# Side-chain changes in a minibinder against HycA

The target is the formate hydrogenlyase regulatory protein HycA from Enterobacterales.

Target sequence: MSTINEVTSQADYIAAQRSRLSAQWQAYHRTLINGITHSKIIHNHELICGHNHDARFLLFDHFMIRIQLNDDFYSRDICYCINVATPDQAERLLPFAHATLDENGTIDGSVNNRDTQAVTEHYLMKISVIYQCLFNSMHDNHSAHKELEKIILNR

Starting binder sequence: MKSVELNGKTYFAGPLEILDGELVRVRFFLEDGSKSYEVIFFLDDLEAAGMTAEEIFERAIEILRRRQ

In silico complex, binder last:
Amino acid sequence: MSTINEVTSQADYIAAQRSRLSAQWQAYHRTLINGITHSKIIHNHELICGHNHDARFLLFDHFMIRIQLNDDFYSRDICYCINVATPDQAERLLPFAHATLDENGTIDGSVNNRDTQAVTEHYLMKISVIYQCLFNSMHDNHSAHKELEKIILNR
Amino acid sequence: MKSVELNGKTYFAGPLEILDGELVRVRFFLEDGSKSYEVIFFLDDLEAAGMTAEEIFERAIEILRRRQ
């Protein structure tokens, strides 16, 4: 077995897998934006930006949420981030949830990335920690910005 | 001019917005501008379906009504 044949096979595999994952991210990205903006179960999400590499929403006209595939050579990690900075500070995006995307288009091992209803429900579960934190901060008379940062960094 | 009734209030369509060269946003505003709703479509989906601007507004109204 020659080294040339082995390297050629490895290069083909790498390229194929990266292409498959990129296509599955694009399918998820499309399905997620459609799900969030067309569904009755996700509210207070205004689309700010929907580049093919991320999606950004304004939550309650105040907090920015960014969803993206982790920016690495090859990553199966979908990262859900929230900007905890106040308006007078530099942007500070903290990851509050993660999901796994595989090359076959499965999210967290079970959700079809092209099933709008399932993707929307899955997203609601990922963002639930944010809603819970905001709700509790109002009841405890705490700063929502400080409480989000505290909960996210201590997870 | 397109409009939609949601929860007893009338919302009026703004112009179609193209975002990032890839998305079409359809917004409906309450008369005083205090509230709005949006629906997002992918431009390539609309083009593949051959939808006119009128059809896009009508589809957005259908979606907004279902969300209530």
């Amino acid at each position: 077995m020659s080294t040339i044949n082995e390297v050629t096979s490895q290069a083909d595999y790498i390229a194929a897998q990266r292409s498959r994952l990129s296509a599955q991210w694009q399918a998820y990205h499309r399905t997620l934006i459609n799900g969030i903006t067309h569904s009755k179960i996700i509210h207070n999400h205004e689309l700010i930006c929907g580049h093919n590499h991320d999606a950004r929403f304004l939550l309650f006209d105040h907090f920015m949420i960014r969803i993206q595939l982790n920016d690495d050579f090859y990553s199966r990690d979908i990262c859900y981030c929230i900007n905890v900075a106040t308006p007078d500070q530099a942007e500070r995006l903290l990851p509050f949830a993660h999901a796994t995307l595989d090359e076959n288009g499965t999210i967290d091992g079970s959700v079809n990335n092209r099933d709008t209803q399932a993707v929307t429900e899955h997203y609601l579960m990922k963002i639930s920690v944010i809603y819970q934190c905001l709700f509790n901060s109002m009841h405890d008379n705490h700063s929502a910005h400080k409480e989000l940062e505290k909960i996210i960094l201590n997870r | 001019m397109k409009s939609v009734e949601l929860n007893g209030k009338t919302y009026f369509a703004g112009p179609l917005e193209i975002l990032d060269g890839e998305l079409v946003r359809v917004r409906f505003f309450l008369e005083d501008g205090s509230k709005s709703y949006e629906v997002i479509f992918f431009l390539d989906d609309l083009e593949a379906a051959g939808m006119t601007a009128e059809e896009i507004f009508e589809r957005a109204i259908e979606i907004l009504r279902r969300r209530q």

None of these binders has been made or assayed, so every structure and outcome is a computed prediction.

## D20→P

Binder D20, in a loop, hydrogen-bonds to the backbone of target G50 and rests against H51. With proline here, the design is a poorer predicted binder. No reliable bound structure emerges, so losing the aspartate's hydrogen bond is only a possible cause. The starting design is retained.

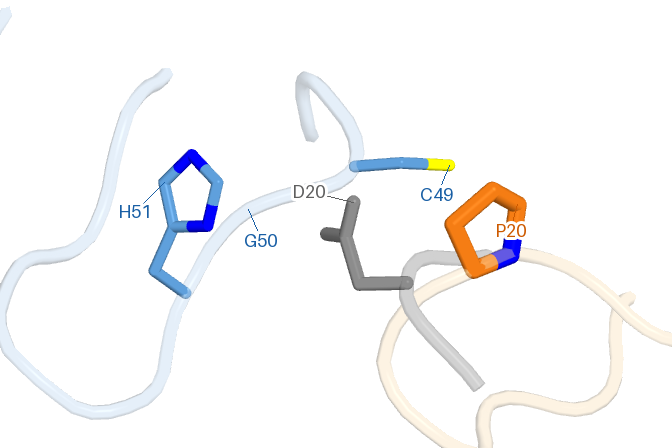
D20→P near target C49, G50 and H51, with the old side chain gray, the new one orange and target residues blue. Here and below, any dashes link polar atoms that lie close in one sampled model; the discussion ignores those that don't recur across predictions.

## R66→A/R67→K

In the binder's second helix, R66 grazes target K40, while R67 hydrogen-bonds to the backbone of target T37 and lies against H38, S39 and K40. The variant is predicted to bind more tightly and becomes the best design so far. A66 still grazes K40, and K67 keeps the arginine's contacts except that with K40. These contacts do not explain the gain, and neither change can be credited alone.

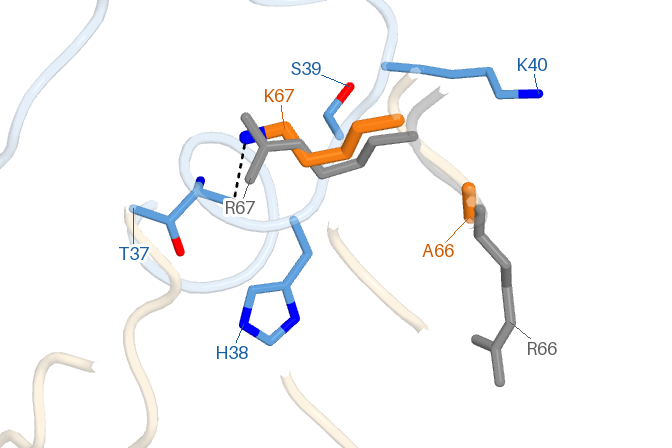
R66→A/R67→K beside target T37, H38, S39 and K40.

## D20→P with A66 and K67 in place

Proline again replaces binder D20, which touches target G50 and H51. The change is predicted to be harmful and is not kept. P20 meets target C49 instead of H51 and forms a backbone-to-backbone hydrogen bond with G50. Binder L23 gains contact with target L47, while binder I40 loses target I33. The stiffer loop may shift how the binder sits, though the cost has no clear source.

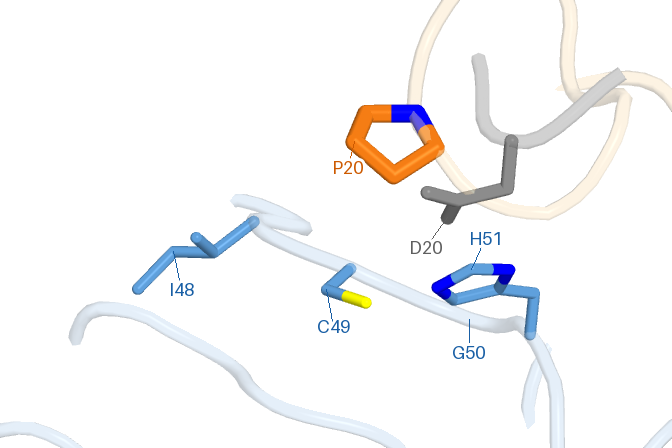
D20→P beside target I48, C49, G50 and H51.

## F42→R/K67→R

F42, on the binder's fifth strand, lies against R30, I33 and N34 of a target helix. Binder K67, which contacts target T37, H38 and S39, reverts to arginine. This variant is a far poorer predicted binder, with no dependable docked arrangement. Arginine at 42 plausibly sacrifices nonpolar packing and repels target R30, but the reversion may also contribute.

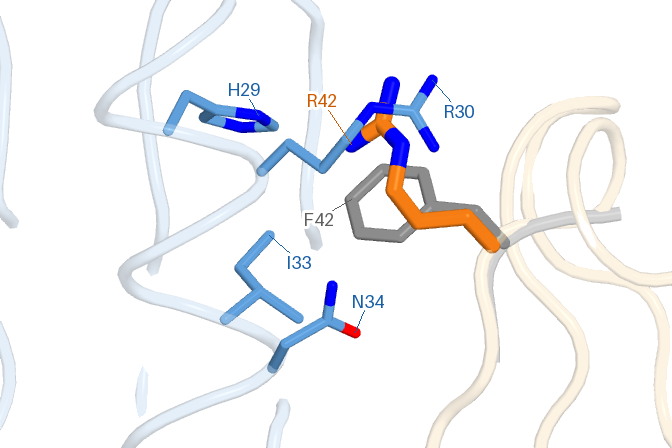
F42→R, overlaid on the earlier design's pose, with target H29, R30, I33 and N34.

## F42→W

Tryptophan enlarges the binder ring that covers target R30, I33 and N34. The variant is predicted to bind much more weakly, and its placement is uncertain. Aromatic character alone seems insufficient, perhaps because the larger indole does not fit against the helix.

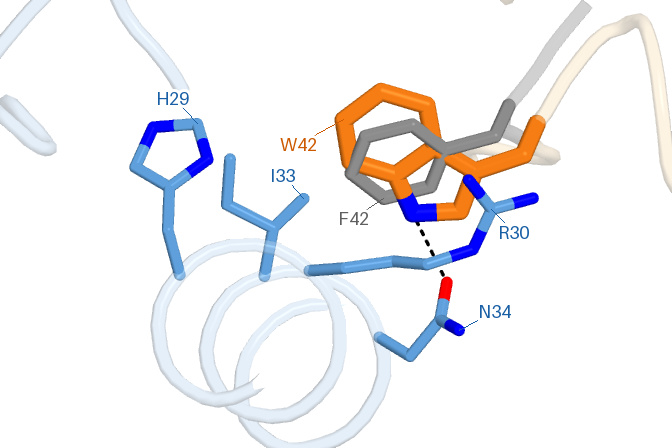
F42→W facing target H29, R30, I33 and N34.

## F42→Q

Glutamine puts a flexible, neutral amide where binder F42 meets the same three helix residues. The change is predicted to be very harmful and yields no trustworthy complex. A polar group is probably a poor substitute for a flat ring against target I33 and the hydrocarbon stem of R30.

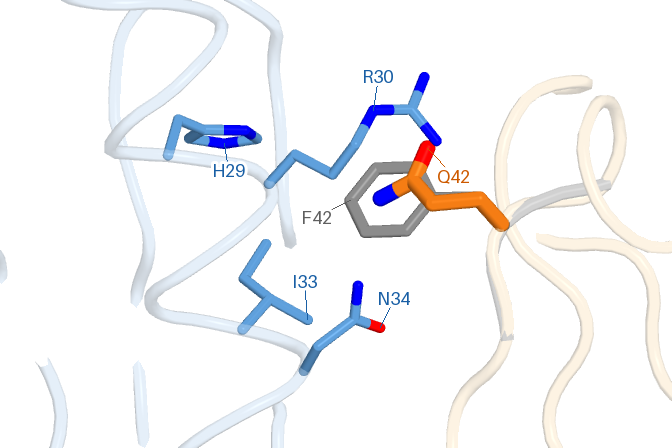
F42→Q, overlaid on the earlier design's pose, with target H29, R30, I33 and N34.

## D20→P/D45→E

Binder D20 contacts target G50 and H51, and D45, in the binder's first helix, forms a salt bridge with target R30. Changing both gives a poorer predicted binder, so neither is kept. P20 touches target C49 and H51 and bonds to G50 through the backbone, while E45 preserves the salt bridge. Binder L19 gains target L47, and binder F41 loses target H38. This exchange of contacts offers no obvious reason for the decline.

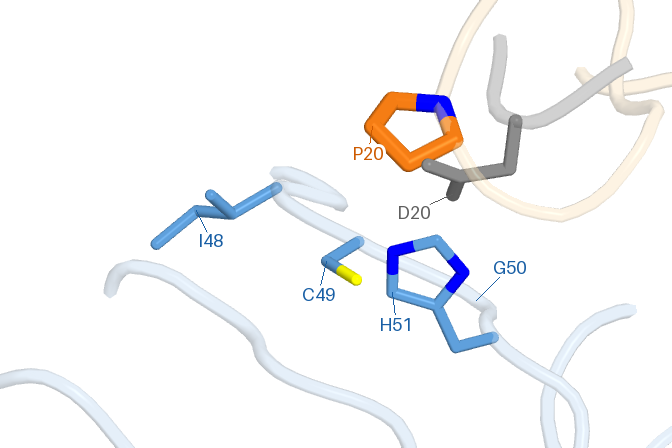
D20→P, from the double change, with target I48, C49, G50 and H51.

## I40→Q

Binder I40, on the fifth strand, sits among target I33, T37 and L47, and its backbone hydrogen-bonds to H38. With glutamine, the design is predicted to bind far more weakly and cannot be placed reliably. Burying an amide in this largely nonpolar patch likely costs hydrogen bonds to water that go unreplaced.

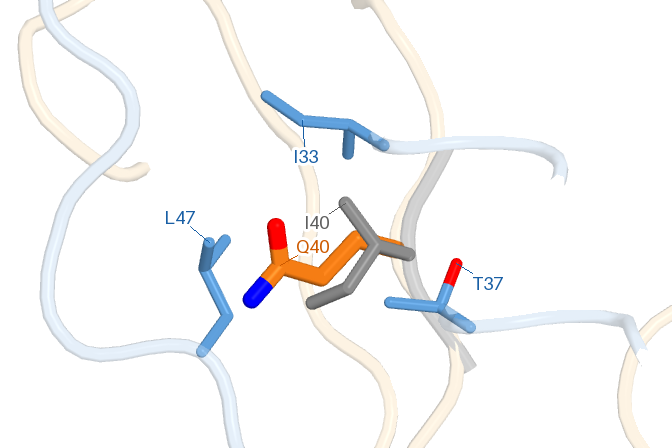
I40→Q, overlaid on the earlier design's pose, with target I33, T37 and L47.

## I40→Y

Tyrosine brings an aromatic ring to the space that binder I40 fills between target I33, T37 and L47. The result is a much poorer predicted binder whose contacts remain undefined. The ring is probably too bulky for this junction of target helix and strand.

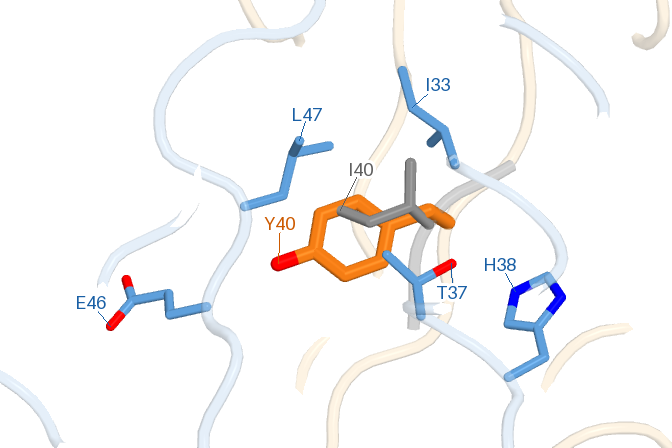
I40→Y among target I33, T37, H38, E46 and L47.

## I40→L

Leucine matches binder I40 in size and hydrophobicity but presents a different shape to target I33, T37 and L47. The change is predicted to be severely harmful, again without a credible complex. Shape therefore seems to matter. Isoleucine branches at the β-carbon, which suits a strand, whereas leucine branches farther out and may crowd the target.

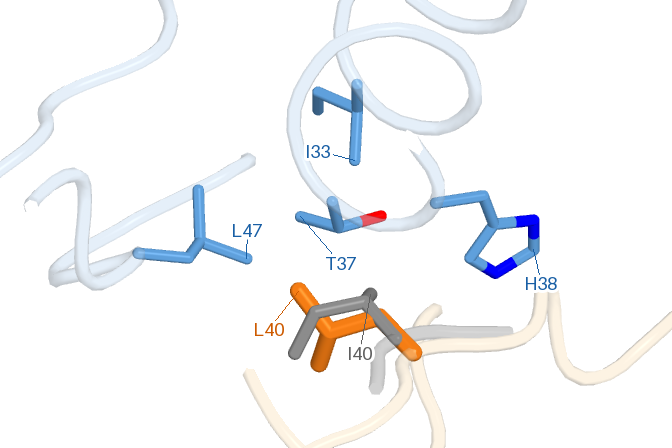
I40→L among target I33, T37, H38 and L47.

## E38→D/F42→H

On the binder's fifth strand, E38 hydrogen-bonds to the backbone of target L47 and lies against the like-charged E46, while F42 covers target R30, I33 and N34. The variant is predicted to bind much more weakly, and no convincing binding mode appears. Aspartate may fall short of L47, and histidine is smaller and more polar than phenylalanine, but their effects cannot be separated.

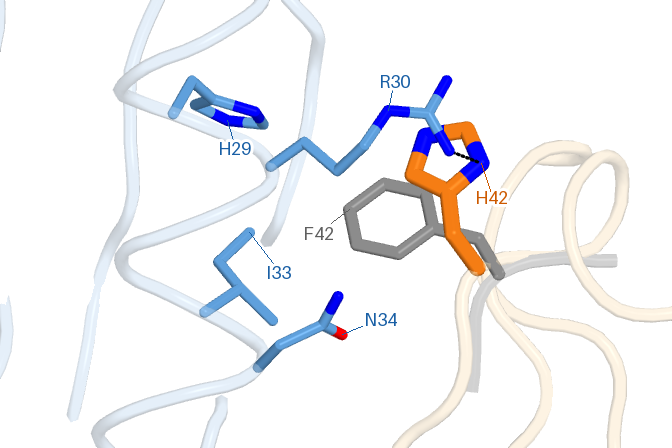
F42→H facing target H29, R30, I33 and N34.

## I63→T

I63, in the binder's second helix, leans on target H38. Threonine makes the design a poorer predicted binder. T63 still reaches H38, but binder I40 loses contact with target I33. The smaller, more polar side chain may support the histidine ring less well.

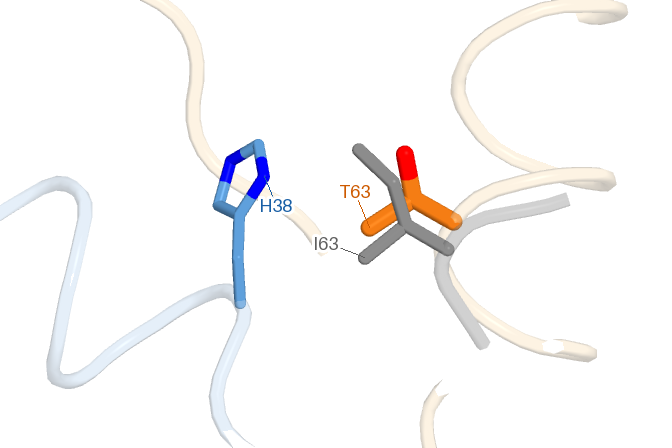
I63→T next to target H38.

## E22→D/E38→D

Two binder glutamates each lose a methylene group. E22, on the fourth strand, only brushes target G50 and N52, whereas E38 touches target E46 and bonds to the backbone of L47. Together the changes are predicted to be harmful.

D22 makes no lasting contact, and D38 loses both packing and hydrogen bond while staying near the negative charge of E46. Binder D20 and R25 also lose their hydrogen bonds to the target backbone, and binder I40 parts from target I33. Shortening residue 38 plausibly loosens this network, although D22 may share responsibility.

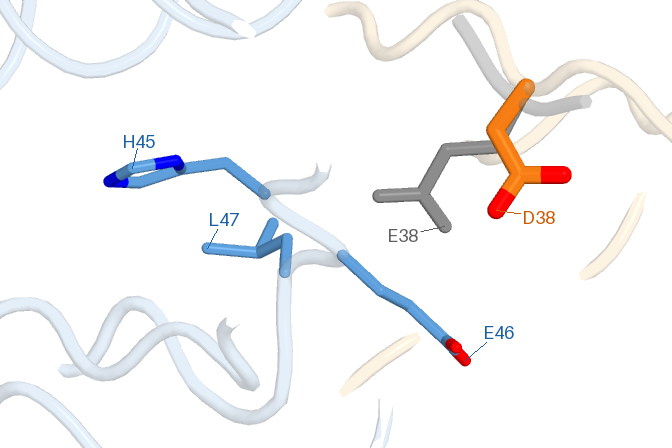
E38→D beside target H45, E46 and L47.

## F42→R

Arginine replaces the binder ring on target R30, I33 and N34, this time with binder K67 left intact. The variant is a far poorer predicted binder with no well-defined position on the target. The change at 42 is thus damaging by itself, consistent with lost ring packing and repulsion from R30. The best design so far still carries only R66→A/R67→K.

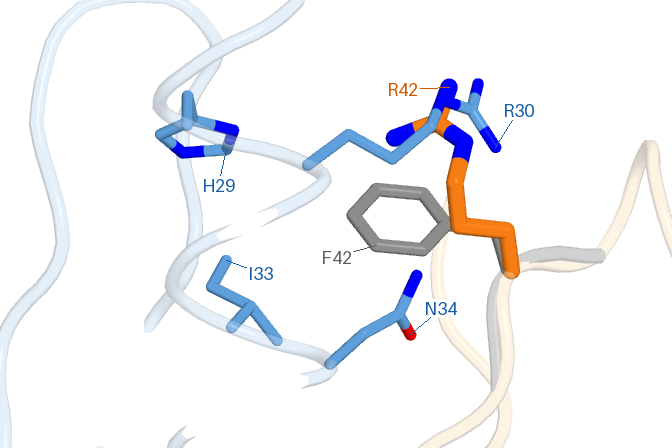
F42→R alone, overlaid on the earlier design's pose, with target H29, R30, I33 and N34.

## D20→P/D45→E/Q68→L

Binder D20 contacts target G50 and H51, binder D45 pairs with target R30, and the binder's terminal Q68 has no persistent partner. The variant is a better predicted binder, and all three changes are carried forward.

P20 meets target C49 and shares a backbone hydrogen bond with G50, E45 keeps the salt bridge, and L68 just brushes target K40. Binder L19 gains target L47, and binder E38 no longer holds its charge close to target E46. Binder I40 and F41 lose target I33 and H38, respectively.

Only Q68→L distinguishes this variant from D20→P/D45→E, so leucine appears to tip the balance in this setting. Its faint contact does not explain why.

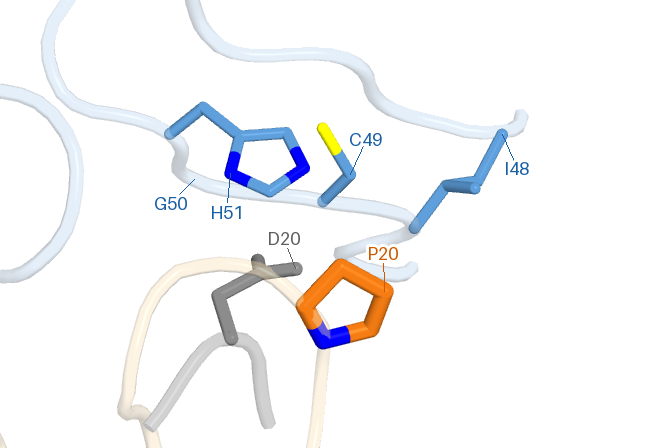
D20→P, from the triple change, with target I48, C49, G50 and H51.

## R25→M/E38→I/F42→D

Binder R25, on the fourth strand, forms a salt bridge with target E46. It and binder E38 both hydrogen-bond to the backbone of target L47, while binder F42 now rests on target R30 and I33. The combination is predicted to be very harmful and gives no reliable complex. Methionine and isoleucine cannot supply those polar bonds, and aspartate removes the ring, so any of the three could contribute.

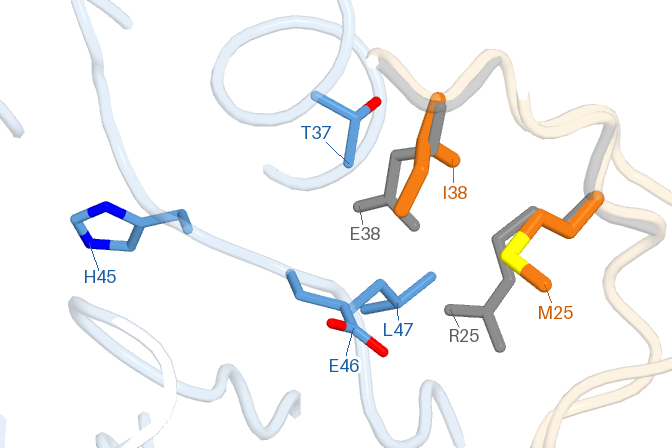
R25→M/E38→I, overlaid on the earlier design's pose, with target T37, H45, E46 and L47.

## L19→N/R27→K/F42→N

These changes span three binder strands. L19 touches target L47, R27 forms a salt bridge with target E46, and F42 covers target R30 and I33. The variant is predicted to bind far more weakly, and its docking is unresolved. Replacing two nonpolar contacts with amides is a likely cause, and lysine may reach E46 less well, but no single effect is isolated.

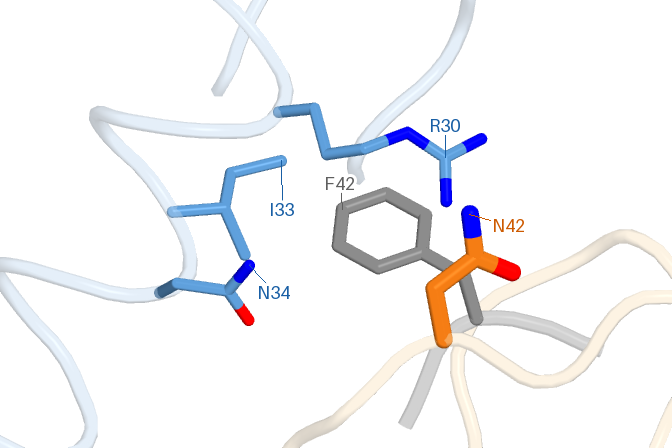
F42→N, overlaid on the earlier design's pose, with target R30, I33 and N34.

## L68→D

The binder's terminal L68 makes only glancing contact with target K40. With aspartate, the design is a much poorer predicted binder, so leucine stays. D68 finds no stable partner, even though its charge complements K40. The contacts do not account for so large an effect.

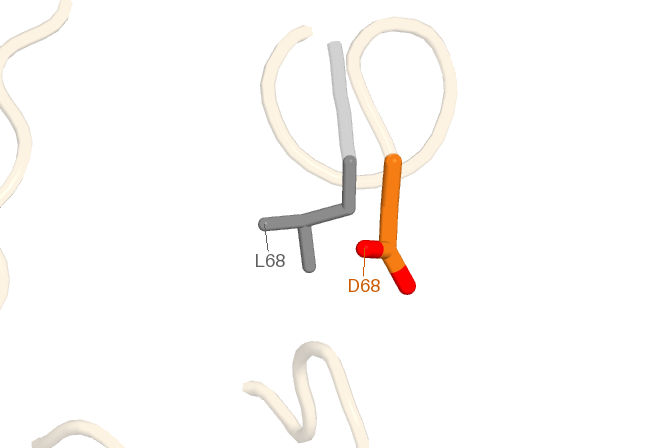
L68→D, with no target residue close enough to be drawn.

## I40→V

In the best design so far, binder I40 touches target T37 and L47, and its backbone bonds to H38. Valine, one carbon smaller, is predicted to be helpful and is kept. V40 preserves these contacts, while binder F42 regains target N34 and binder V39 loses target H38. Unlike glutamine, tyrosine and leucine, valine retains the β-branch, and its smaller bulk may let the strand settle against the target helix.

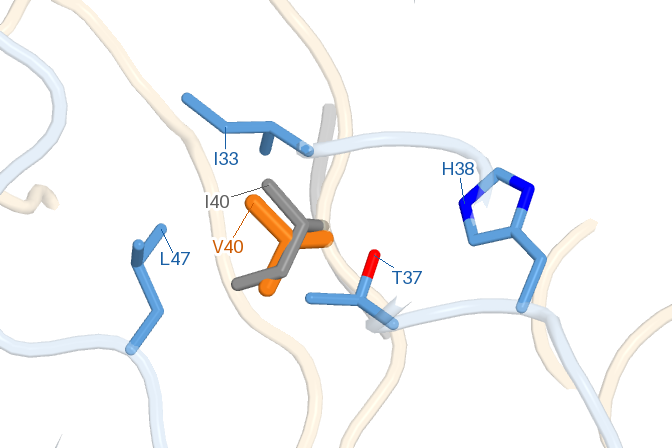
I40→V among target I33, T37, H38 and L47.

## The resulting design

The best design overall carries D20→P/I40→V/D45→E/R66→A/R67→K/Q68→L. It is a far better predicted binder than the starting design, and its interface is modelled with confidence.

Final binder sequence: MKSVELNGKTYFAGPLEILPGELVRVRFFLEDGSKSYEVVFFLDELEAAGMTAEEIFERAIEILRAKL

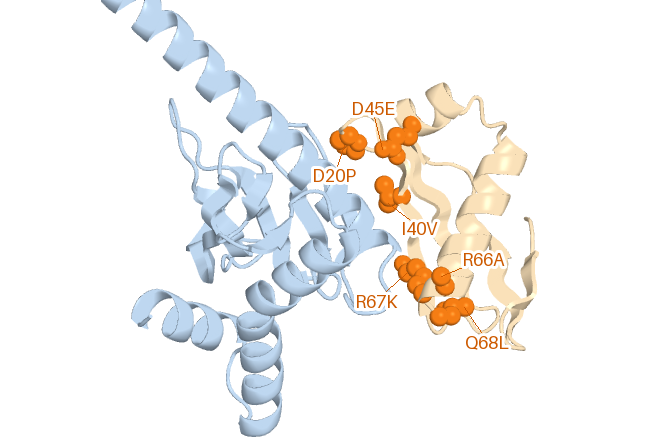
The whole final complex, with the target pale blue, the binder pale orange and side chains that differ from the start as orange spheres.

## What HycA wants from a binder

The predictions favor a closely fitted nonpolar center. Binder position 40 suits a compact, β-branched hydrophobic residue against target T37 and L47, with valine ahead of isoleucine and glutamine, tyrosine and leucine far behind. Position 42 favors phenylalanine against target R30, I33 and N34, and every variant that replaces it fares much worse.

Polar contacts surround this center in the modelled complex. Binder R25 and R27 pair with target E46, acidic residues at 44 and 45 pair with target R30, and binder R25 and E38 reach the backbone of target L47. Variants that shorten E38 are disfavored, though each also carries another change.

At the edges, binder L19, P20 and L23 lie along the target segment from L47 to H51, while binder I63 and K67 meet target H38. The predictions prefer isoleucine to threonine at 63, favor A66 and K67 as a pair, and support P20 only in combination with E45 and L68. They argue against aspartate at 68 and against added bulk or polarity at 40 and 42.